Minibinder variants against a Flavobacteriaceae histidine phosphatase

The target is a Flavobacteriaceae protein of the histidine phosphatase superfamily (Branch 1).

Target sequence: MTTFLILVFSLFSLGTPSGETTQEAMTTYYFIRHAEKDTSDPQDKDPKLTEIGLERAKKWAEVFKEVEFDLIYSSDFNRTRTTAKIIAESKEKEVDIYDPRKLNDAEFQKRSKGKKVLVVGHSNTNPHFVNLILEENRYKDIDEAESGSLFIVHVFPNGAKASEVLYIN

Starting binder: IDFSGPNGNNTPAEAARLQREFLAMYREEFREFQQAVAAVLEQAAREELTEELTAARTKELERIHRMFPLKVQALIAAYKEQ

Predicted starting complex, target first:
Amino acid sequence: MTTFLILVFSLFSLGTPSGETTQEAMTTYYFIRHAEKDTSDPQDKDPKLTEIGLERAKKWAEVFKEVEFDLIYSSDFNRTRTTAKIIAESKEKEVDIYDPRKLNDAEFQKRSKGKKVLVVGHSNTNPHFVNLILEENRYKDIDEAESGSLFIVHVFPNGAKASEVLYIN
Amino acid sequence: IDFSGPNGNNTPAEAARLQREFLAMYREEFREFQQAVAAVLEQAAREELTEELTAARTKELERIHRMFPLKVQALIAAYKEQ
Repeated sequence: MTTFLILVFSLFSLGTPSGETTQEAMTTYYFIRHAEKDTSDPQDKDPKLTEIGLERAKKWAEVFKEVEFDLIYSSDFNRTRTTAKIIAESKEKEVDIYDPRKLNDAEFQKRSKGKKVLVVGHSNTNPHFVNLILEENRYKDIDEAESGSLFIVHVFPNGAKASEVLYIN
Repeated sequence: IDFSGPNGNNTPAEAARLQREFLAMYREEFREFQQAVAAVLEQAAREELTEELTAARTKELERIHRMFPLKVQALIAAYKEQ
């Protein structure tokens, strides 16, 4: 009962400009996990991508070939930076660094508003990052064996939100 | 939480440092939560108690209480990557 009332109230957000202008200011986030990391040295705290990981990052670049990202973010690890850089090369974009300890902070939200944003992160932090954006406990940690998760999150100017998760392998 | 790192590779000194940092970050989140609750209650003390304002404050308090555990869960996830 209360769930349908929340949806109705989101659709009737008062004081916003016309719906046509609000669509033009929509924020879209794309969250992917870093590609496959080298686990051959358990003492390596910041492993690089494997050859399979490099091929997955190239596959992501192909998947996103028609998406014009305004911002590309990565956490500060070899595996996430390399995954992000391979995607960013084809788009002549810089890779910005985010701090996983300060997910969805005010600066990130300000920079992201009305834009298309790629975020390359981790199986555990990505679902929590999405949950903070949605303001609800919707997603759990992703299985460590799952390398192909893609969260797509929309934030509308009126505050309505939508999300979906896909698995591309 | 276990601050030994993803592969158990953190030294005891590194784990202790991460624990101190986590607790500092947690205390900041808790302070912000307390401040958000206090702001709503201060507003309630200053304003007329209409049905619309009471409902709006109740909704905001519910949001504040929902967000705090989400922020803590995100913080825990972040420190598991360290």

All structures and binding effects here come from computation rather than measurement.

Round 1 tries N10→W + M67→N + Q73→L, and the variant is predicted to bind worse than the start, which remains the baseline. Originally, binder N10 hydrogen-bonds to target K45, M67 rests against target L132 and E135, and Q73 grazes target H128 and N137. The variant has no reliable pose. Losing a hydrogen bond or a nonpolar contact could matter, but the mutations cannot be separated.

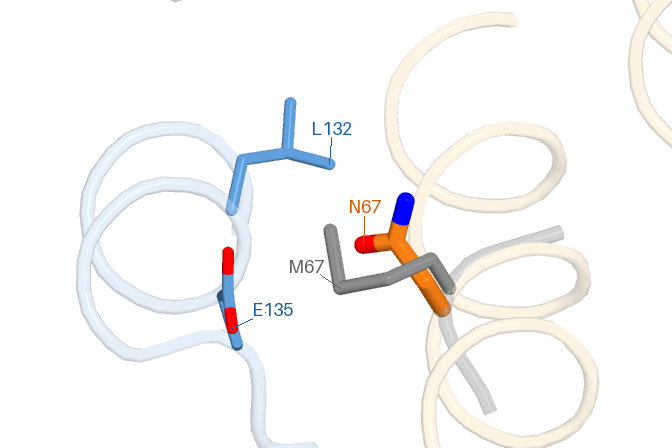
M67→N on the baseline pose near target L132 and E135, with the old side chain gray, the new one orange and target residues blue. Each close-up shows one of several predicted models, with close polar atoms joined by dashes; a bond that most other predictions lack is treated as absent in the text.

Round 2, R66→P, is also predicted to bind worse. R66, in the binder's second helix, hydrogen-bonds to the backbone of target E135. Proline cannot donate that bond and tends to disrupt helices, either of which may explain why the variant's placement is uncertain.

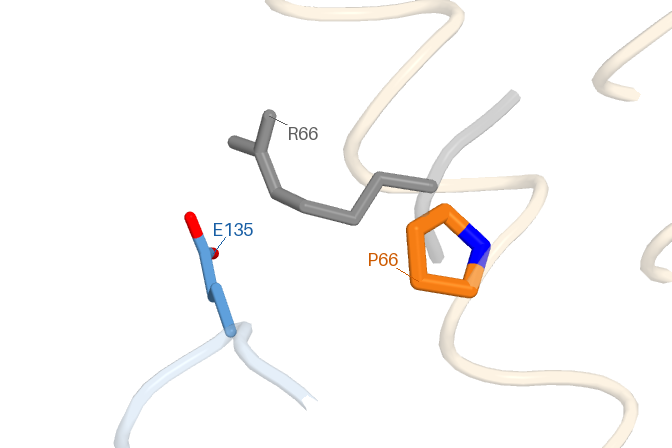
R66→P on the baseline pose beside target E135.

In round 3, R57→F + Q73→M is predicted to bind far better and becomes the baseline. Binder position 57 makes no lasting target contact before or after. Further along the second helix, M73 packs against target H128, which glutamine only brushed, while binder K71 loses its packing on target L132. A flexible nonpolar chain plausibly suits the histidine ring, though F57 may contribute indirectly.

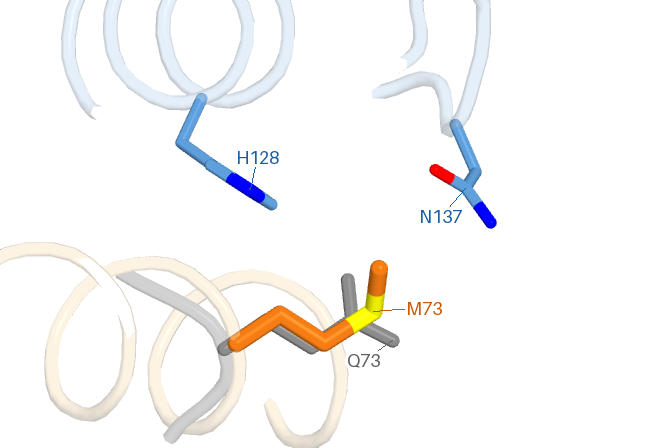
Q73→M with target H128 and N137.

Round 4 makes E81→K, and predicted binding is far worse. E81, at the end of the binder's second helix, forms a salt bridge with target R79 and both hydrogen-bonds to and packs against target H122 and N124. No dependable pose emerges with lysine. Its positive charge probably repels the arginine, and it cannot accept hydrogen bonds as a carboxylate does.

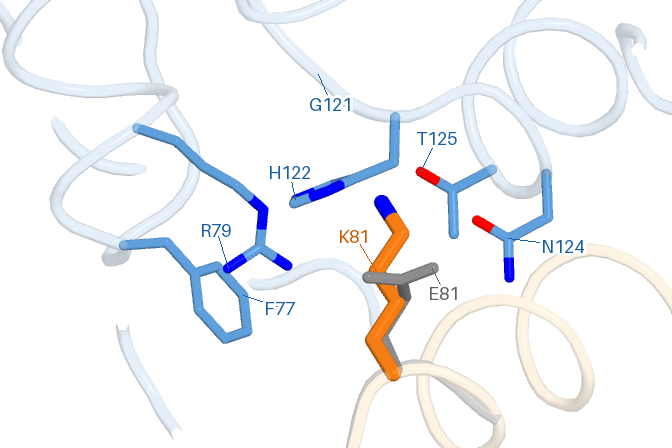
E81→K on the baseline pose among target R79, H122 and N124.

With N10→E + E21→D + R46→M, round 5 is predicted to bind much worse. In the baseline, binder N10 and R46 only skim target K45 and M1 respectively, whereas E21 on the first helix pairs with target R101. The shorter aspartate might fail to reach that arginine, but the variant cannot be placed reliably and any of the mutations could be responsible.

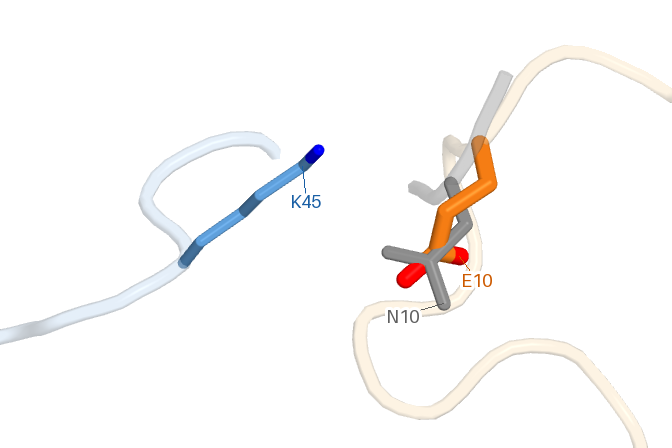
N10→E on the baseline pose near target K45.

Round 6 tests M25→K, which is predicted to bind far worse. M25, on the binder's first helix, lies against target R101 and K102. The new geometry is uncertain, but a positive charge beside two basic side chains makes repulsion a likely cause.

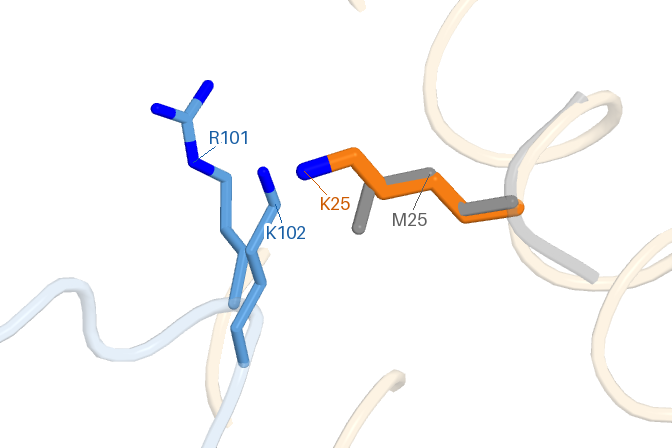
M25→K on the baseline pose beside target R101 and K102.

Round 7 introduces L70→S, and predicted binding is again much worse. From the binder's second helix, L70 covers the target loop at E135, E136 and N137. Serine yields no trustworthy pose and is probably too small to fill that space. Even polar residues offer carbon atoms for a leucine to lean on.

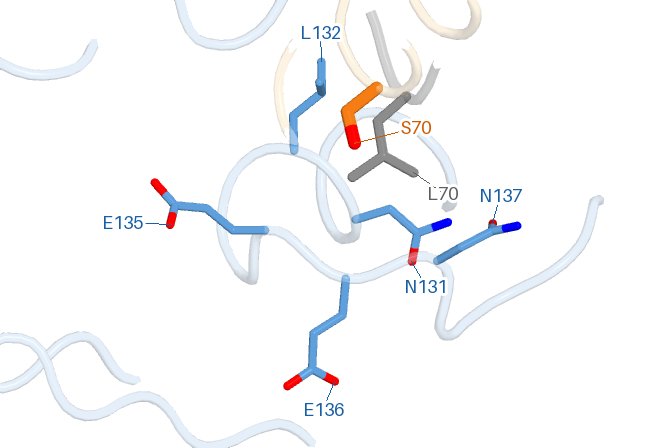
L70→S on the baseline pose with target E135, E136 and N137.

In round 8, N9→L + Q43→L is predicted to bind far worse. Binder loop residue N9 hydrogen-bonds to the backbone of target P42, and meets target K45 through packing and a backbone hydrogen bond. Binder Q43, in the first helix, rests on target F4. A leucine side chain cannot keep the P42 bond, but with no settled pose the cost cannot be assigned to either mutation.

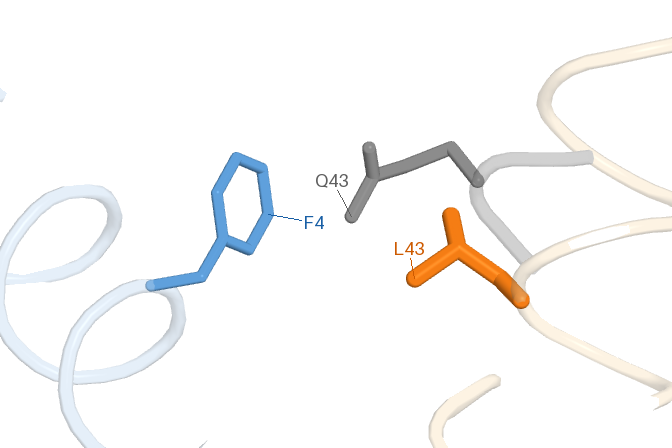
Q43→L on the baseline pose next to target F4.

Round 9, N9→G + N10→G, is predicted to bind worse. The binder shifts, position 9 loses its hydrogen bonds and packing, and both glycines merely brush target K45. Those losses, perhaps with a floppier loop, could account for the decline.

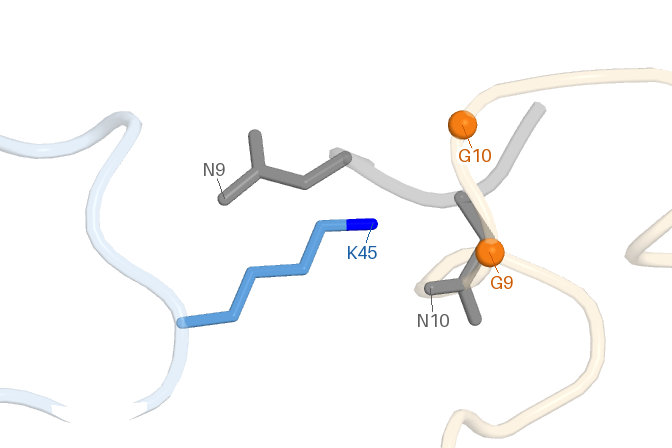
N9→G + N10→G near target K45, with the old binder laid onto the new pose.

Round 10 combines E14→K + E81→D and is predicted to bind about as well as the baseline, which stays. On the binder's first helix, K14 puts a like charge near target K45 where there was a salt bridge. D81 keeps a hydrogen bond to target N124 but loses target R79 and H122, and binder A77 comes away from target T125. The contacts do not explain why these losses are tolerated.

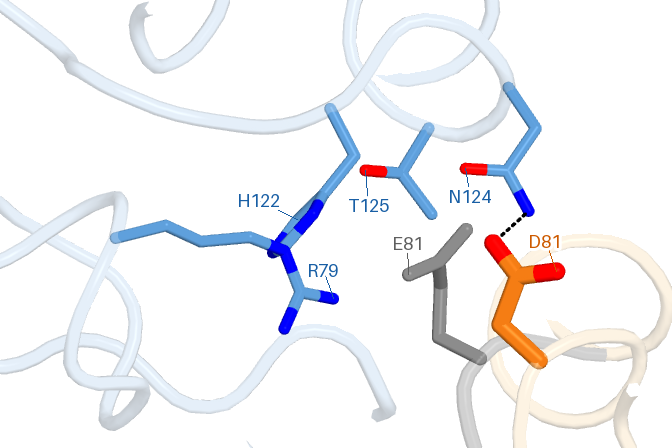
E81→D with target R79, H122, N124 and T125.

In round 11, Q82→M is predicted to bind better and is carried forward. The binder's last residue goes from a glancing contact with target R101 to packing against it. Methionine probably suits the arginine's hydrocarbon stem and flat face, extending the cover given by binder L75, A78 and Y79.

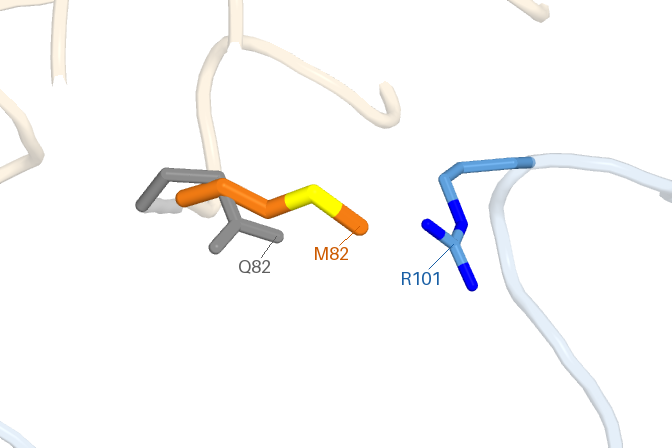
Q82→M beside target R101.

Round 12 tries L61→E + M73→V + Y79→Q, with far worse predicted binding. All three sit on the binder's second helix. In this baseline L61 has no persistent target contact, M73 only lightly touches target H128 and N137, and Y79 lies against target R101. The variant has no credible pose. Losing the aromatic ring could hurt, as could destabilizing the binder's own fold.

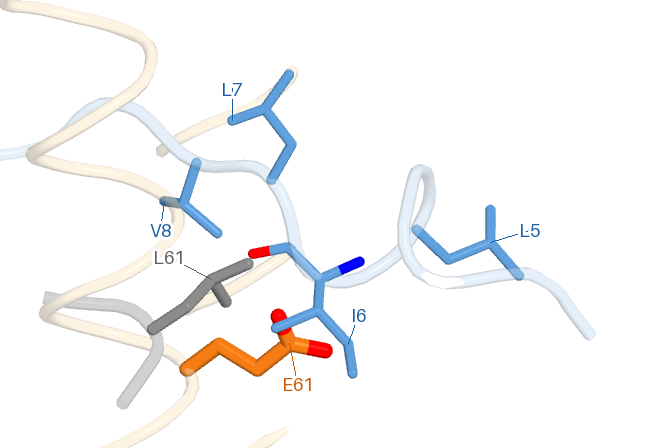
L61→E on the baseline pose with target L5, I6, L7 and V8.

For round 13, N9→E + E47→K leaves predicted binding essentially unchanged, and the baseline stands. In a shifted pose, binder E9 gives up the hydrogen bond to target P42 but packs against target Q43 and K45, while binder N7 gains packing on P42. Binder loop position 47 has no stable target contact either way. The new packing may offset the missing bond.

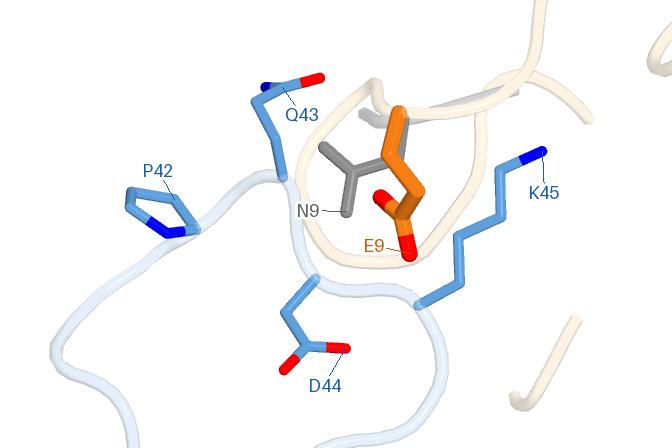
N9→E along target P42, Q43, D44 and K45.

Round 14 makes R66→K + M73→Q + L75→F, which is predicted to bind much worse. This alters the binder's hydrogen-bond donor to the target E135 backbone, undoes one round 3 mutation near target H128, and enlarges a side chain resting on target R101. Each could cost something, and the pose is too uncertain to tell.

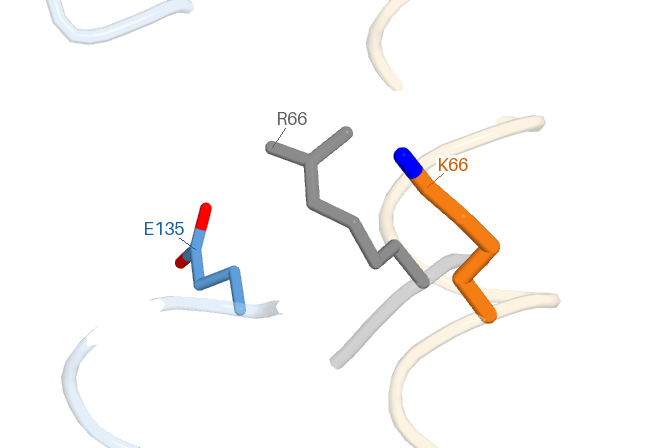
R66→K near target E135.

In round 15, A24→E + M25→D + K71→R is predicted to bind better and becomes the baseline. The pose shifts. Binder E24, like the alanine, makes no steady contact, D25 only grazes target R101, and R71 brushes target L103 as well as L132. These contacts do not explain the gain. Negative charge near target R101 and K102 may help, consistent with round 6, but no mutation is isolated.

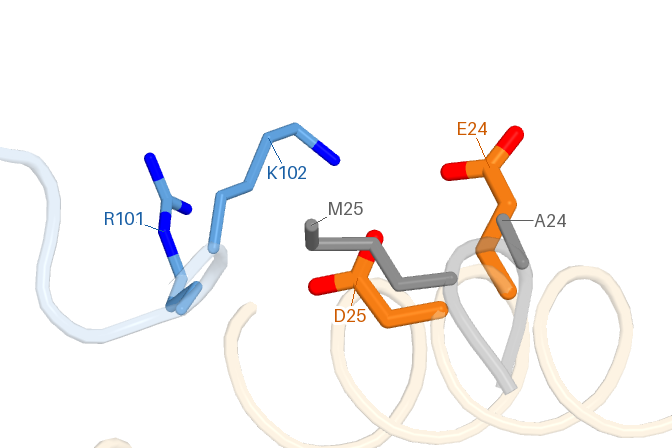
A24→E + M25→D with target R101 and K102.

The best design is that of round 15, carrying A24→E + M25→D + R57→F + K71→R + Q73→M + Q82→M. It is predicted to bind far better than the start, with a confidently modelled interface.

Final binder: IDFSGPNGNNTPAEAARLQREFLEDYREEFREFQQAVAAVLEQAAREELTEELTAAFTKELERIHRMFPLRVMALIAAYKEM

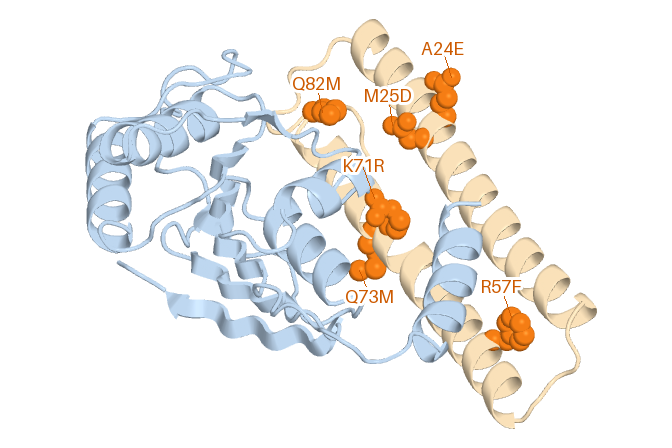
The final complex, with the target pale blue, the binder pale orange and side chains that differ from the start as orange spheres.

The predictions favor a binder whose second helix carries most of the packing: nonpolar M67, L70 and A74 over the target's L132 and E135 to N137 patch, M73 and small A77 against target H128, and L75, A78 and Y79, joined by terminal M82, around target R101. Polar contacts complete the interface. Binder R63 and R66 meet target E135, acidic E14 and E21 pair with target K45 and R101, and loop asparagines 7, 9 and 10 hydrogen-bond to target P42 or K45. Binder position 81 favors an acid facing target R79, H122 and N124.

The single mutations argue against lysine at binder positions 25 and 81, proline at 66 and serine at 70. Evidence from combinations is less specific, but it suggests that aspartate is tolerated at 25 and 81, and that positions 9 and 10 should not both be trimmed to glycine.